# Editing a nanobody against a THAP-type domain

The site posed a problem of mixed chemistry. Its strands and loops set nonpolar side chains next to arginines, glutamines and backbone amides, so a binder had to cover greasy patches without leaving polar groups buried and unpaired. The target was a THAP-type domain-containing protein from Oopsacas minuta, possibly a single domain of it, and the binder was a 118-residue nanobody.

Target sequence: MPNTCSAPGCRSNYSGEPYTPVFRLPSNSELREKWLRALHREDIEDLINAFVCSNHFRTEDVITEIDVPQPDGSLQQISRRPILHKNAVSCLLPSCPKYPSSSLECI

Starting nanobody: QVQLQESGGGLVQPGGSLRLSCAASGSSFHLYNMGWYRQVPGKERELVATIDINGRANFADSARGRFTISRGNAKNTVYLQMNNLKPEDTAVYYCWSLDLGDFLYETWGQGTQVTVSS

Structure prediction before any mutation:
């Protein structure tokens, strides 16, 4: 069973839903607090088993293709499963299925 | 987080050789790329050589044919062999890594001075 999302009202990866990539809460406590505050989930106690799905990040913070400059001026293209920019912070977005439309907060 | 420690810099005469080493330590080893930048005072850092997780190397034109790069068996160490050194190779050399684990991180070491002078 895929991990579910901790954002309020989010049903990503519930039974019958298509798979949505999820990210563990950051180990860095300052960044982790920013995620939890933005999602209004500072109530979470089991921080190791909490996840946030890709629908709660800005498009530019979710990386699926990486172009890495090479010394000869070319680009090495790396396609990967979704990964986050190092300072990505979760937010409440209206595009999340089951997301309350009146709660829009992003960095 | 990954931490990088360089060694092997120093003073060498033109035409000489040096071998730089860089060891990664820390709690995450998803180091897809490792490599070397160099910086001359007053200029931006220049990417000199890279090697990816599959052992594929790439070099700046100024280094091609004179430098080789290799990666240790555990993929957390990188070596730069610099041959036929020229005065224009004088710079601080920084080890660099690209971590593609949960987050995209770039990390640089503290740098090691290479000085080529007669």
């Amino acid at each position: 069973m895929p991990n579910t999302c901790s954002a309020p009202g989010c049903r990503s990866n519930y039974s019958g839903e298509p798979y949505t990539p999820v990210f563990r809460l950051p180990s860095n406590s300052e960044l982790r607090e920013k995620w939890l505050r933005a999602l209004h989930r500072e109530d979470i106690e089991d921080l190791i088993n909490a996840f946030v799905c890709s629908n709660h990040f800005r498009t530019e913070d979710v990386i699926t293709e990486i172009d890495v400059p090479q010394p000869d001026g070319s680009l090495q293209q790396i396609s990967r499963r979704p990964i986050l920019h190092k300072n990505a912070v979760s937010c409440l977005l209206p595009s999340c299925p089951k997301y309350p439309s009146s709660s829009l907060e992003c960095i | 987080q990954v931490q990088l420690q360089e060694s092997g810099g120093g003073l060498v005469q033109p035409g000489g050789s040096l071998r730089l080493s860089c060891a990664a330590s820390g709690s995450s080893f998803h180091l897809y790329n490792m490599g070397w930048y160099r910086q001359v005072p007053g200029k931006e850092r220049e990417l000199v050589a890279t090697i990816d997780i599959n052992g594929r190397a790439n070099f700046a034109d100024s280094a091609r044919g004179r430098f080789t790069i290799s990666r240790g068996n555990a993929k957390n160490t990188v070596y730069l062999q610099m041959n036929n050194l020229k005065p224009e190779d004088t710079a601080v050399y920084y080890c660099w890594s690209l971590d593609l684990g949960d987050f995209l991180y770039e990390t640089w070491g503290q740098g090691t001075q290479v000085t080529v002078s007669s």

Every structure and outcome here came from computation, with no assay behind it. Residues were numbered sequentially along each chain, not by an antibody scheme. All edits were made in the binder, each time starting from the running best.

At the start, the binder's CDR3 loop lay along the target's Leu84 and reached Ile66 and Trp35. CDR2 and nearby framework residues met the target's Gln70, Pro71 and Gln76, while CDR1 touched its Gln76 and Ile78.

## Design 1: D102S and L104I

The D102S/L104I variant had far lower predicted affinity than the running best. In CDR3, Asp102 and Leu104 had both made backbone hydrogen bonds with target Leu84, and Leu104 had covered the target's Ile63 and Ile66. No reliable pose emerged, and either edit could have been responsible. Both were dropped.

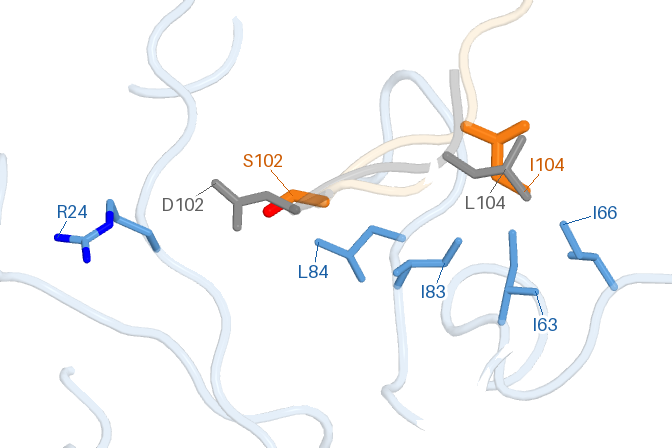
L104I and D102S near target Ile63, Ile66 and Leu84, with old side chains gray, new ones orange and target residues blue. Only one of the repeated predictions is pictured each time, with dashes for its possible hydrogen bonds; the discussion ignores those that don't recur across predictions.

## Design 2: Y32F and G101S

With Y32F and G101S in place, the binder was predicted to hold the target far more loosely. Tyr32 in CDR1 had rested on target Ile78, and Gly101 in CDR3 had grazed target Ile83. Serine may have restricted a turn that needed glycine, but the variant's placement was too uncertain to tell. Neither edit was kept.

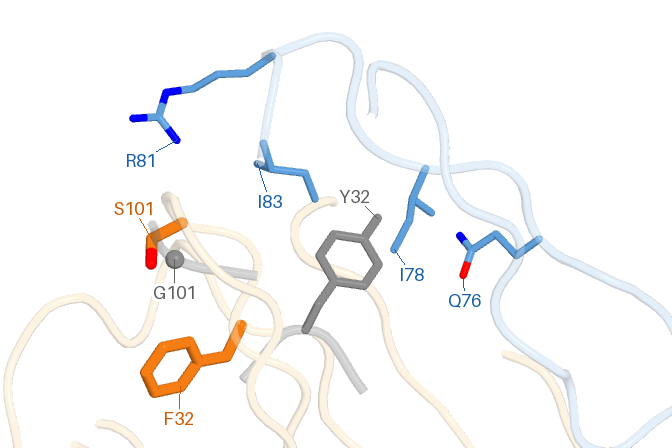
G101S and Y32F with target Gln76, Ile78, Arg81 and Ile83.

## Design 3: T50S

The modelled interface after T50S was about as stable as before. Thr50 in CDR2 had hydrogen-bonded to target Gln70 and leaned on Pro71; serine kept only the proline contact. That hydrogen bond apparently contributed little. With nothing gained, threonine stayed.

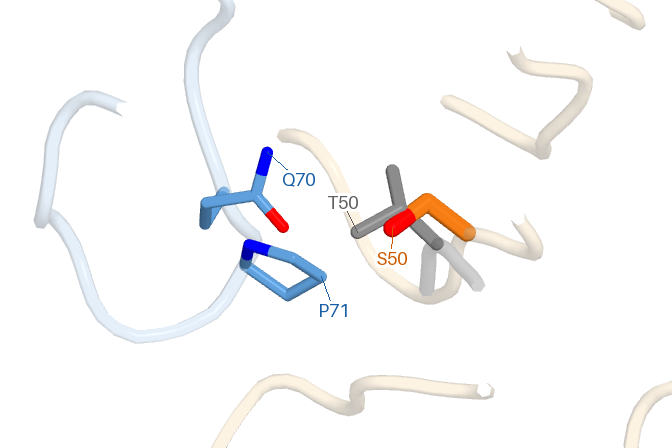
T50S beside target Gln70 and Pro71.

## Design 4: L31I, Y32F and F103H

Introducing L31I, Y32F and F103H lowered the predicted affinity. The binder's Leu31 had made no consistent contact, whereas Phe103 in CDR3 had sat among the target's Pro26, Leu31, Trp35, Leu84 and Lys86. A smaller, more polar histidine might have suited that largely nonpolar pocket poorly, though there was no dependable pose and the edits could not be separated. All were discarded.

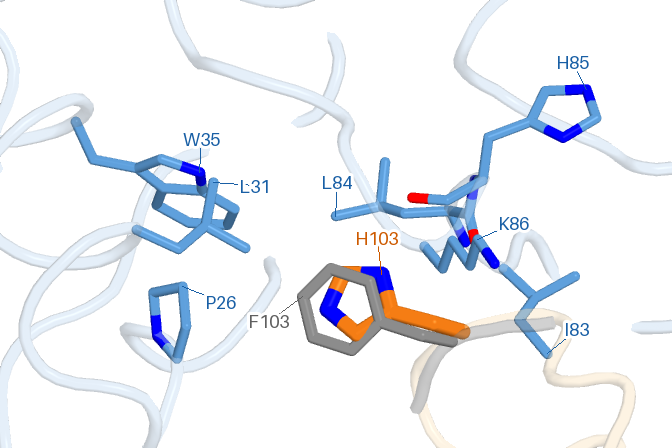
F103H, laid onto the earlier design's pose, with target Pro26, Leu31, Trp35 and Leu84.

## Design 5: D52L and F103Y

The D52L/F103Y variant had higher predicted affinity and became the running best. Asp52 in CDR2 had hydrogen-bonded to target Gln76; leucine instead packed against the target's Val68 and Gln76. Tyr103 retained only target Leu84 and Lys86 in this model. Nearby, binder Asn33 traded its hydrogen bond to target Gln76 for packing on Val68, and binder Tyr32 left target Ile78. Covering the valine with a nonpolar side chain may have helped, but neither edit was tested alone.

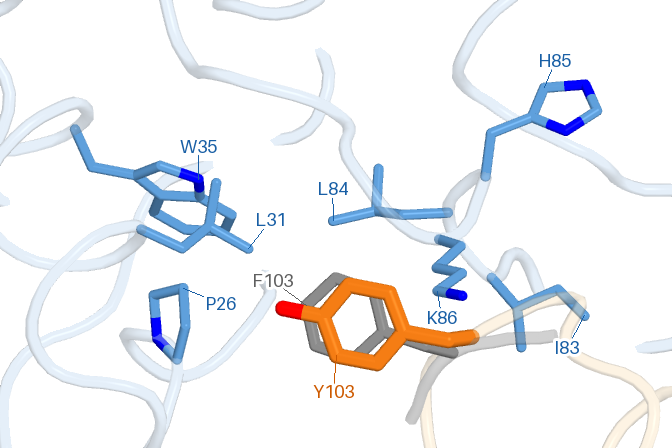
F103Y with target Pro26, Trp35, Leu84 and Lys86.

## Design 6: D102N

Once D102N was made, the binder was expected to bind far more loosely. In the running best, Asp102 formed a salt bridge with target Arg81 alongside its backbone bond to Leu84. Asparagine has nearly the same shape but no charge, so the lack of a credible pose suggested that the carboxylate mattered. Aspartate stayed.

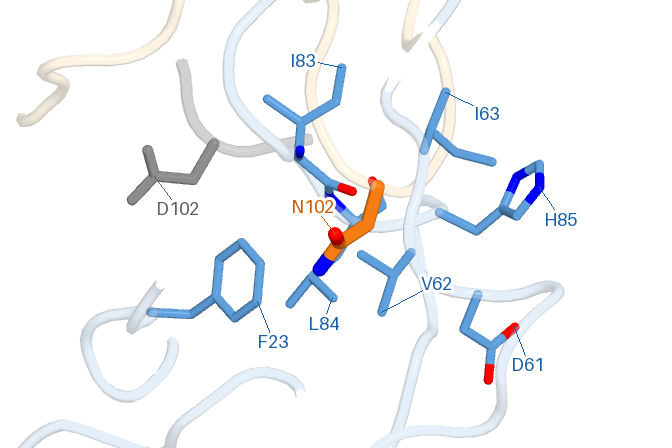
D102N, laid onto the earlier design's pose, near target Phe23, Ile83 and Leu84.

## Design 7: N54G, G101S and Y103A

The predicted interface after N54G, G101S and Y103A was much less stable, and the edits were dropped. Asn54 in CDR2 had only brushed target Ile78, and Gly101 the target's Arg80 and Ile83. Alanine removed the ring that had lain against target Leu84 and Lys86. That was a likely cost, although no firm pose was found and G101S had already appeared in one poor design.

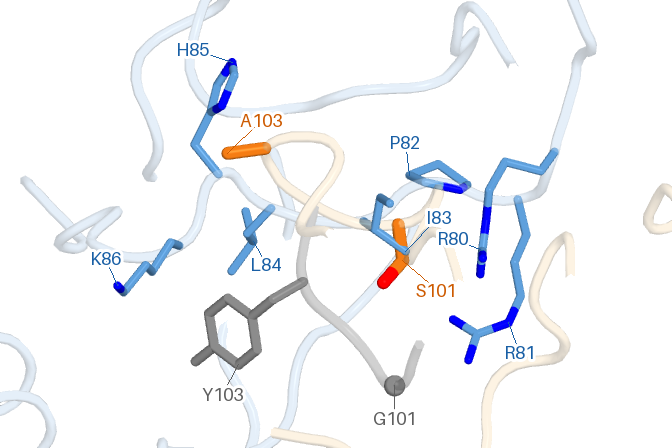
Y103A and G101S, laid onto the earlier design's pose, with target Arg80, Ile83, Leu84 and Lys86.

## Design 8: L52Y

Introducing L52Y sharply lowered the computed affinity. Leu52 had fitted against the target's Val68 and Gln76, whereas the tyrosine variant could not be placed with confidence. A long, rigid ring was probably too much for this space. Leucine was retained.

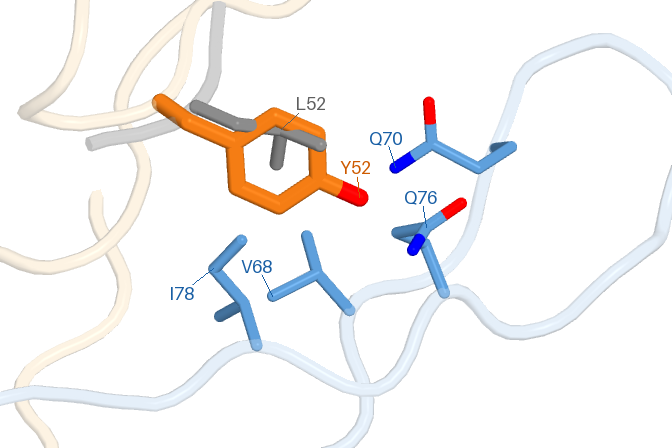
L52Y, laid onto the earlier design's pose, among target Val68, Gln70, Gln76 and Ile78.

## Design 9: Y32F, A57T and D99S

The Y32F/A57T/D99S variant had lower predicted affinity and was set aside. Asp99 in CDR3 had packed on target Ile66 and Arg80, holding the arginine by a salt bridge and a backbone hydrogen bond; serine only skimmed it. Neither Phe32 nor Thr57 made a lasting contact. Binder Leu100 and Gly101 picked up backbone bonds to target Arg80, but Asp102 and Leu104 lost theirs to target Leu84. This shift of CDR3 may have been the main cost.

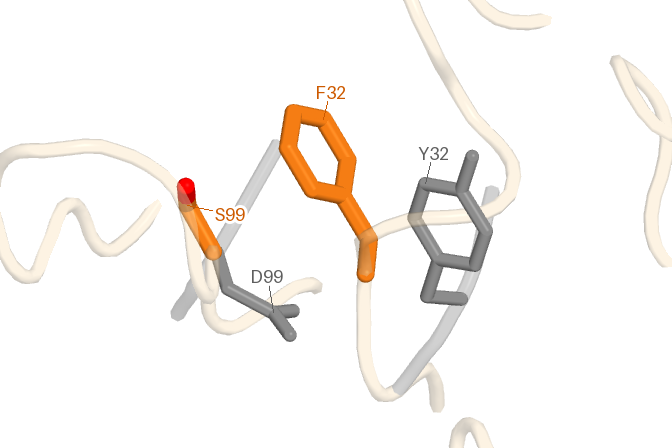
D99S and Y32F, with the old binder laid onto the new pose and no target residue close enough to be drawn.

## Design 10: D99F

With D99F, the binder was predicted to bind much more loosely, and no trustworthy pose remained. Phenylalanine gave up the salt bridge to target Arg80 and brought a large ring close to target Ile66. Crowding was a plausible cause, though this design could not distinguish it from the loss of charge. The edit was dropped.

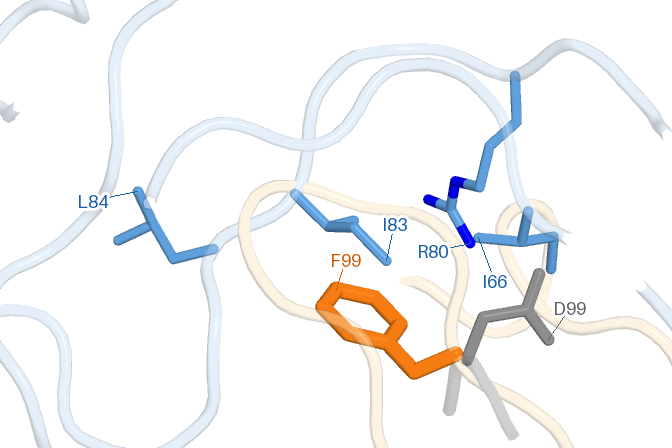
D99F, laid onto the earlier design's pose, near target Ile66, Arg80 and Ile83.

## Design 11: L52T, N58Q and D102W

The modelled interface after L52T, N58Q and D102W was far less stable. Threonine shortened the side chain covering target Val68, glutamine lengthened the CDR2 residue that had met target Gln70 and Pro71, and tryptophan removed the charge facing target Arg81. The pose was unreliable. Given D102N, the last edit might have been enough. None was kept.

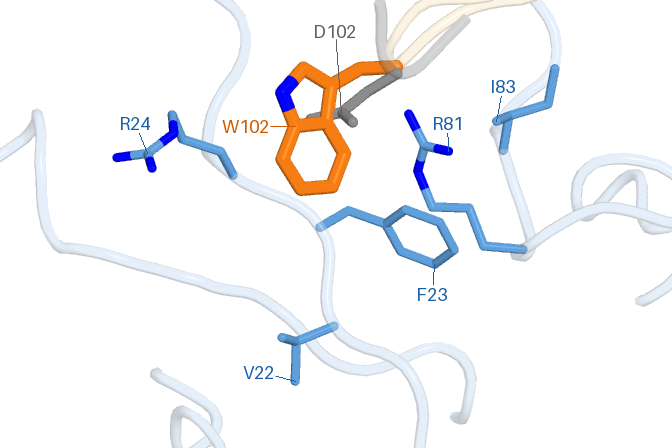
D102W with target Phe23, Arg24, Arg81 and Ile83.

## Design 12: L98D and D102E

Introducing L98D and D102E greatly reduced the predicted affinity, leaving no convincing pose. Leu98 in CDR3 had lightly touched the target's Asp67, Val68 and Pro69, an unwelcoming setting for another acid. Glutamate preserved the charge facing target Arg81 but lengthened its reach. Either change could have hurt, and both were discarded.

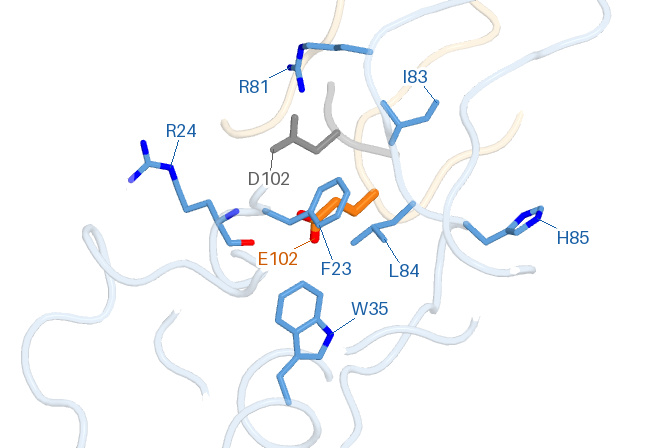
D102E, laid onto the earlier design's pose, near target Phe23, Arg24, Arg81 and Leu84.

## Design 13: Y32T, I53L and D99G

The Y32T/I53L/D99G variant had higher predicted affinity and became the running best. Thr32 hydrogen-bonded to target Arg80, which tyrosine had only grazed. Leu53 in CDR2 kept isoleucine's contact with target Ile78 and added Arg80. Gly99 lost the salt bridge but preserved the backbone bond to that arginine, and binder Leu98 settled onto target Ile66 and Val68.

The salt bridge was thus dispensable in this combination, which made bulk the likelier problem with D99F. Glycine may have let the loop sit closer, but the gain belonged to the three edits together.

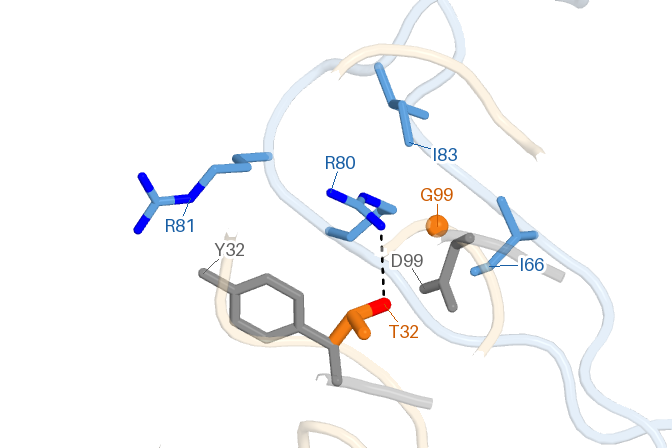
D99G and Y32T with target Ile66, Arg80, Arg81 and Ile83.

## Design 14: L52Q and F59Y

With L52Q and F59Y in place, the binder was expected to bind more loosely. Leu52 had by now spanned the target's Val68, Gln70, Gln76 and Ile78; glutamine hydrogen-bonded to Gln76 and packed only on Ile78. Binder Leu53 also lost its contacts, and Trp96 came off target Val68. CDR2 position 59 grazed target Pro71 with either ring, so lost packing around position 52 seemed the likelier cause. Neither edit was carried forward.

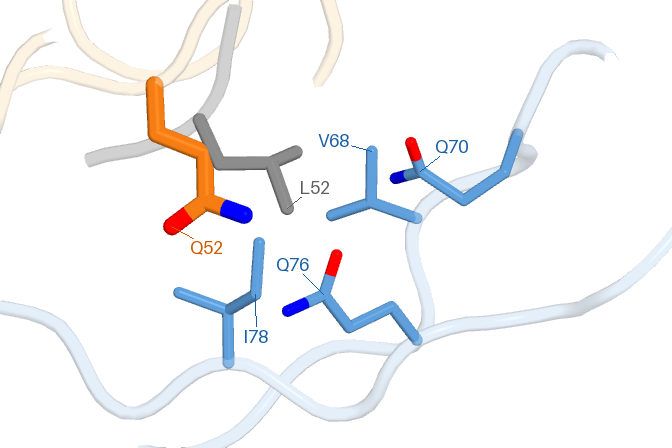
L52Q among target Val68, Gln70, Gln76 and Ile78.

## Design 15: S28Y

The predicted interface after S28Y was more stable, making this the running best. Ser28 in CDR1 had scarcely reached target Arg24, while tyrosine packed against the target's Arg24 and Phe51. An aromatic ring pairs well with both a flat guanidinium group and another ring, and it probably extended the interface at this edge.

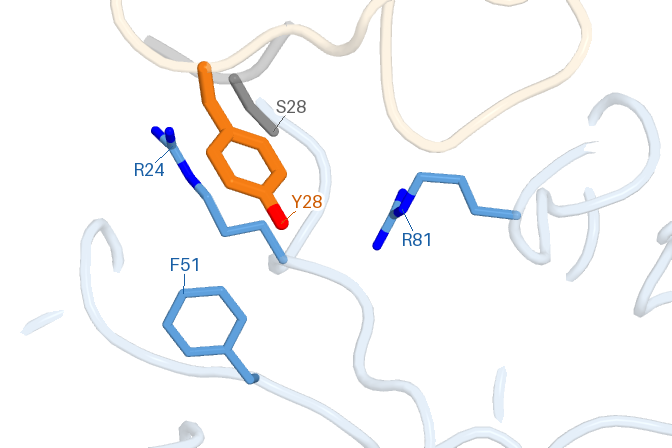
S28Y with target Arg24, Phe51 and Arg81.

## Design 16: L104I

Introducing L104I lowered the computed affinity by a wide margin. Leu104 had nestled against target Ile66 and Ile83 while its backbone bonded to Leu84; the isoleucine variant found no secure pose. The two side chains are isomers, so branching next to the backbone probably spoiled the fit. This edit might also have sufficed to undo design 1. Leucine stayed.

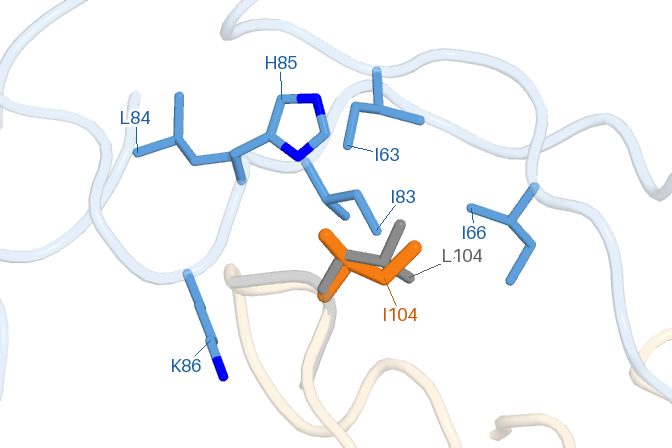
L104I near target Ile63, Ile66, Ile83 and Leu84.

## Design 17: S27D

The S27D variant had higher predicted affinity and became the running best. Ser27 in CDR1 had made only glancing contact with target Arg24, and aspartate formed a salt bridge with it. The added charge likely complemented binder Tyr28, which packed on the same arginine.

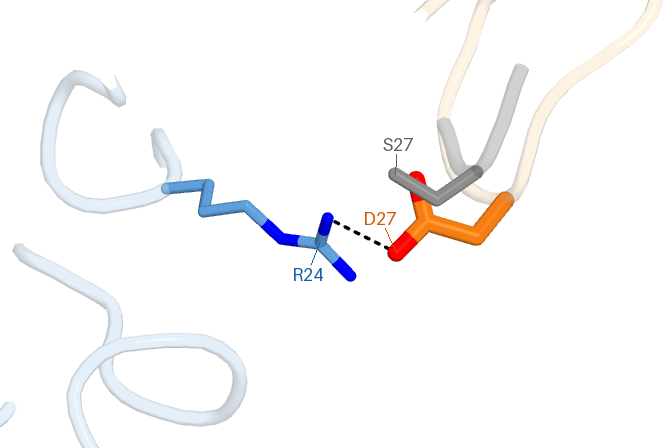
S27D beside target Arg24.

## Design 18: L98A and Y103I

Once L98A and Y103I were made, the binder was predicted to bind far more loosely. Leu98 had covered target Ile66 and Val68. In the running best, Tyr103 filled the pocket lined by the target's Pro26, Leu31, Trp35, Leu84 and Lys86, and hydrogen-bonded to Trp35 and the Ala88 backbone. The smaller replacements presumably left gaps, but the uncertain pose could not show which mattered more. Both were dropped.

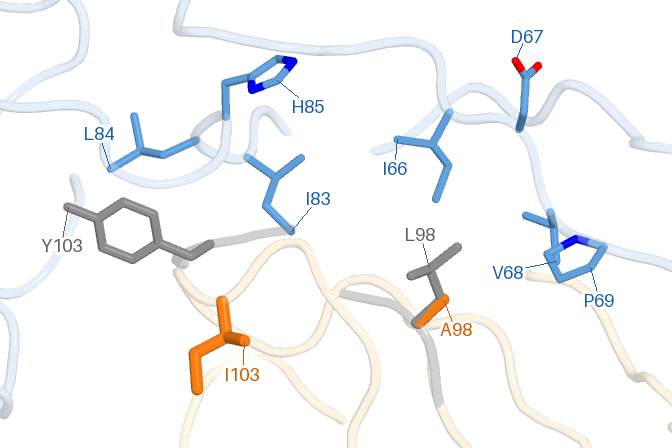
Y103I and L98A, laid onto the earlier design's pose, near target Ile66, Val68 and Leu84.

## Design 19: L52K, N58Y and G99F

The modelled interface after L52K, N58Y and G99F was much less stable, with no well-defined pose. Lysine brought charge to the patch around target Val68 and Ile78, tyrosine replaced the asparagine that had hydrogen-bonded to target Gln70, and phenylalanine put bulk beside target Arg80. Phenylalanine at 99 had already fared badly alone, so the other two could not be judged. None was kept.

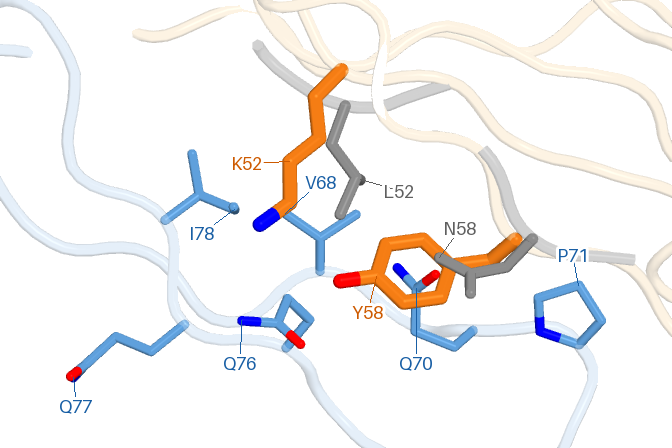
L52K and N58Y, laid onto the earlier design's pose, with target Val68, Gln70, Pro71 and Gln76.

## The overall best

Design 17 was the best overall, carrying S27D, S28Y, Y32T, D52L, I53L, D99G and F103Y. Its interface was modelled with confidence, and its predicted affinity was far above that of the start.

Final sequence: QVQLQESGGGLVQPGGSLRLSCAASGDYFHLTNMGWYRQVPGKERELVATILLNGRANFADSARGRFTISRGNAKNTVYLQMNNLKPEDTAVYYCWSLGLGDYLYETWGQGTQVTVSS

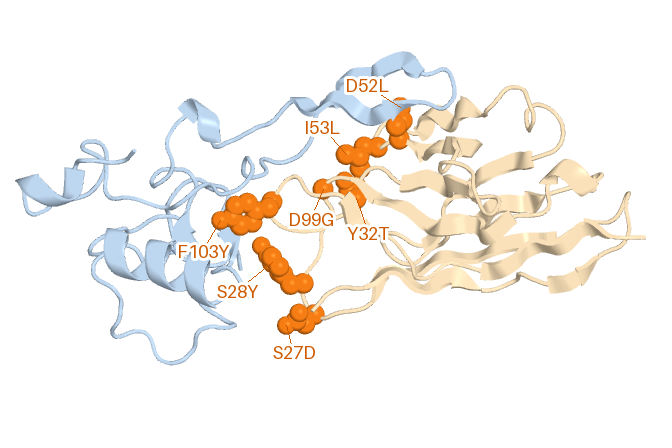
The whole final complex, with the target pale blue, the binder pale orange and the side chains that differ from the start as orange spheres.

## What this target wants from a binder

The predictions favored a CDR3 whose backbone paired with target Leu84. Within it, they favored a short acid at binder position 102 facing target Arg81, tyrosine or phenylalanine at 103 in the target's Trp35 pocket, and leucine at 104 against target Ile66 and Ile83.

The target's Ile66, Val68 and Ile78 were best covered by medium-sized nonpolar side chains, here binder leucines 52, 53 and 98. Target Arg80 was well served by a hydrogen bond from binder Thr32 and another from the backbone of Gly99, though these were tested only together with Leu53. At the edge, target Arg24 favored an acid at binder position 27 and an aromatic ring at 28, each a predicted gain as a single edit.

The clearest things to avoid in these predictions were neutralizing binder Asp102, swapping Leu104 for isoleucine, and placing a large ring at 52 or 99. Serine at 101, phenylalanine at 32, and smaller side chains at 98 or 103 appeared only in unfavorable combinations, so the case against each was less certain.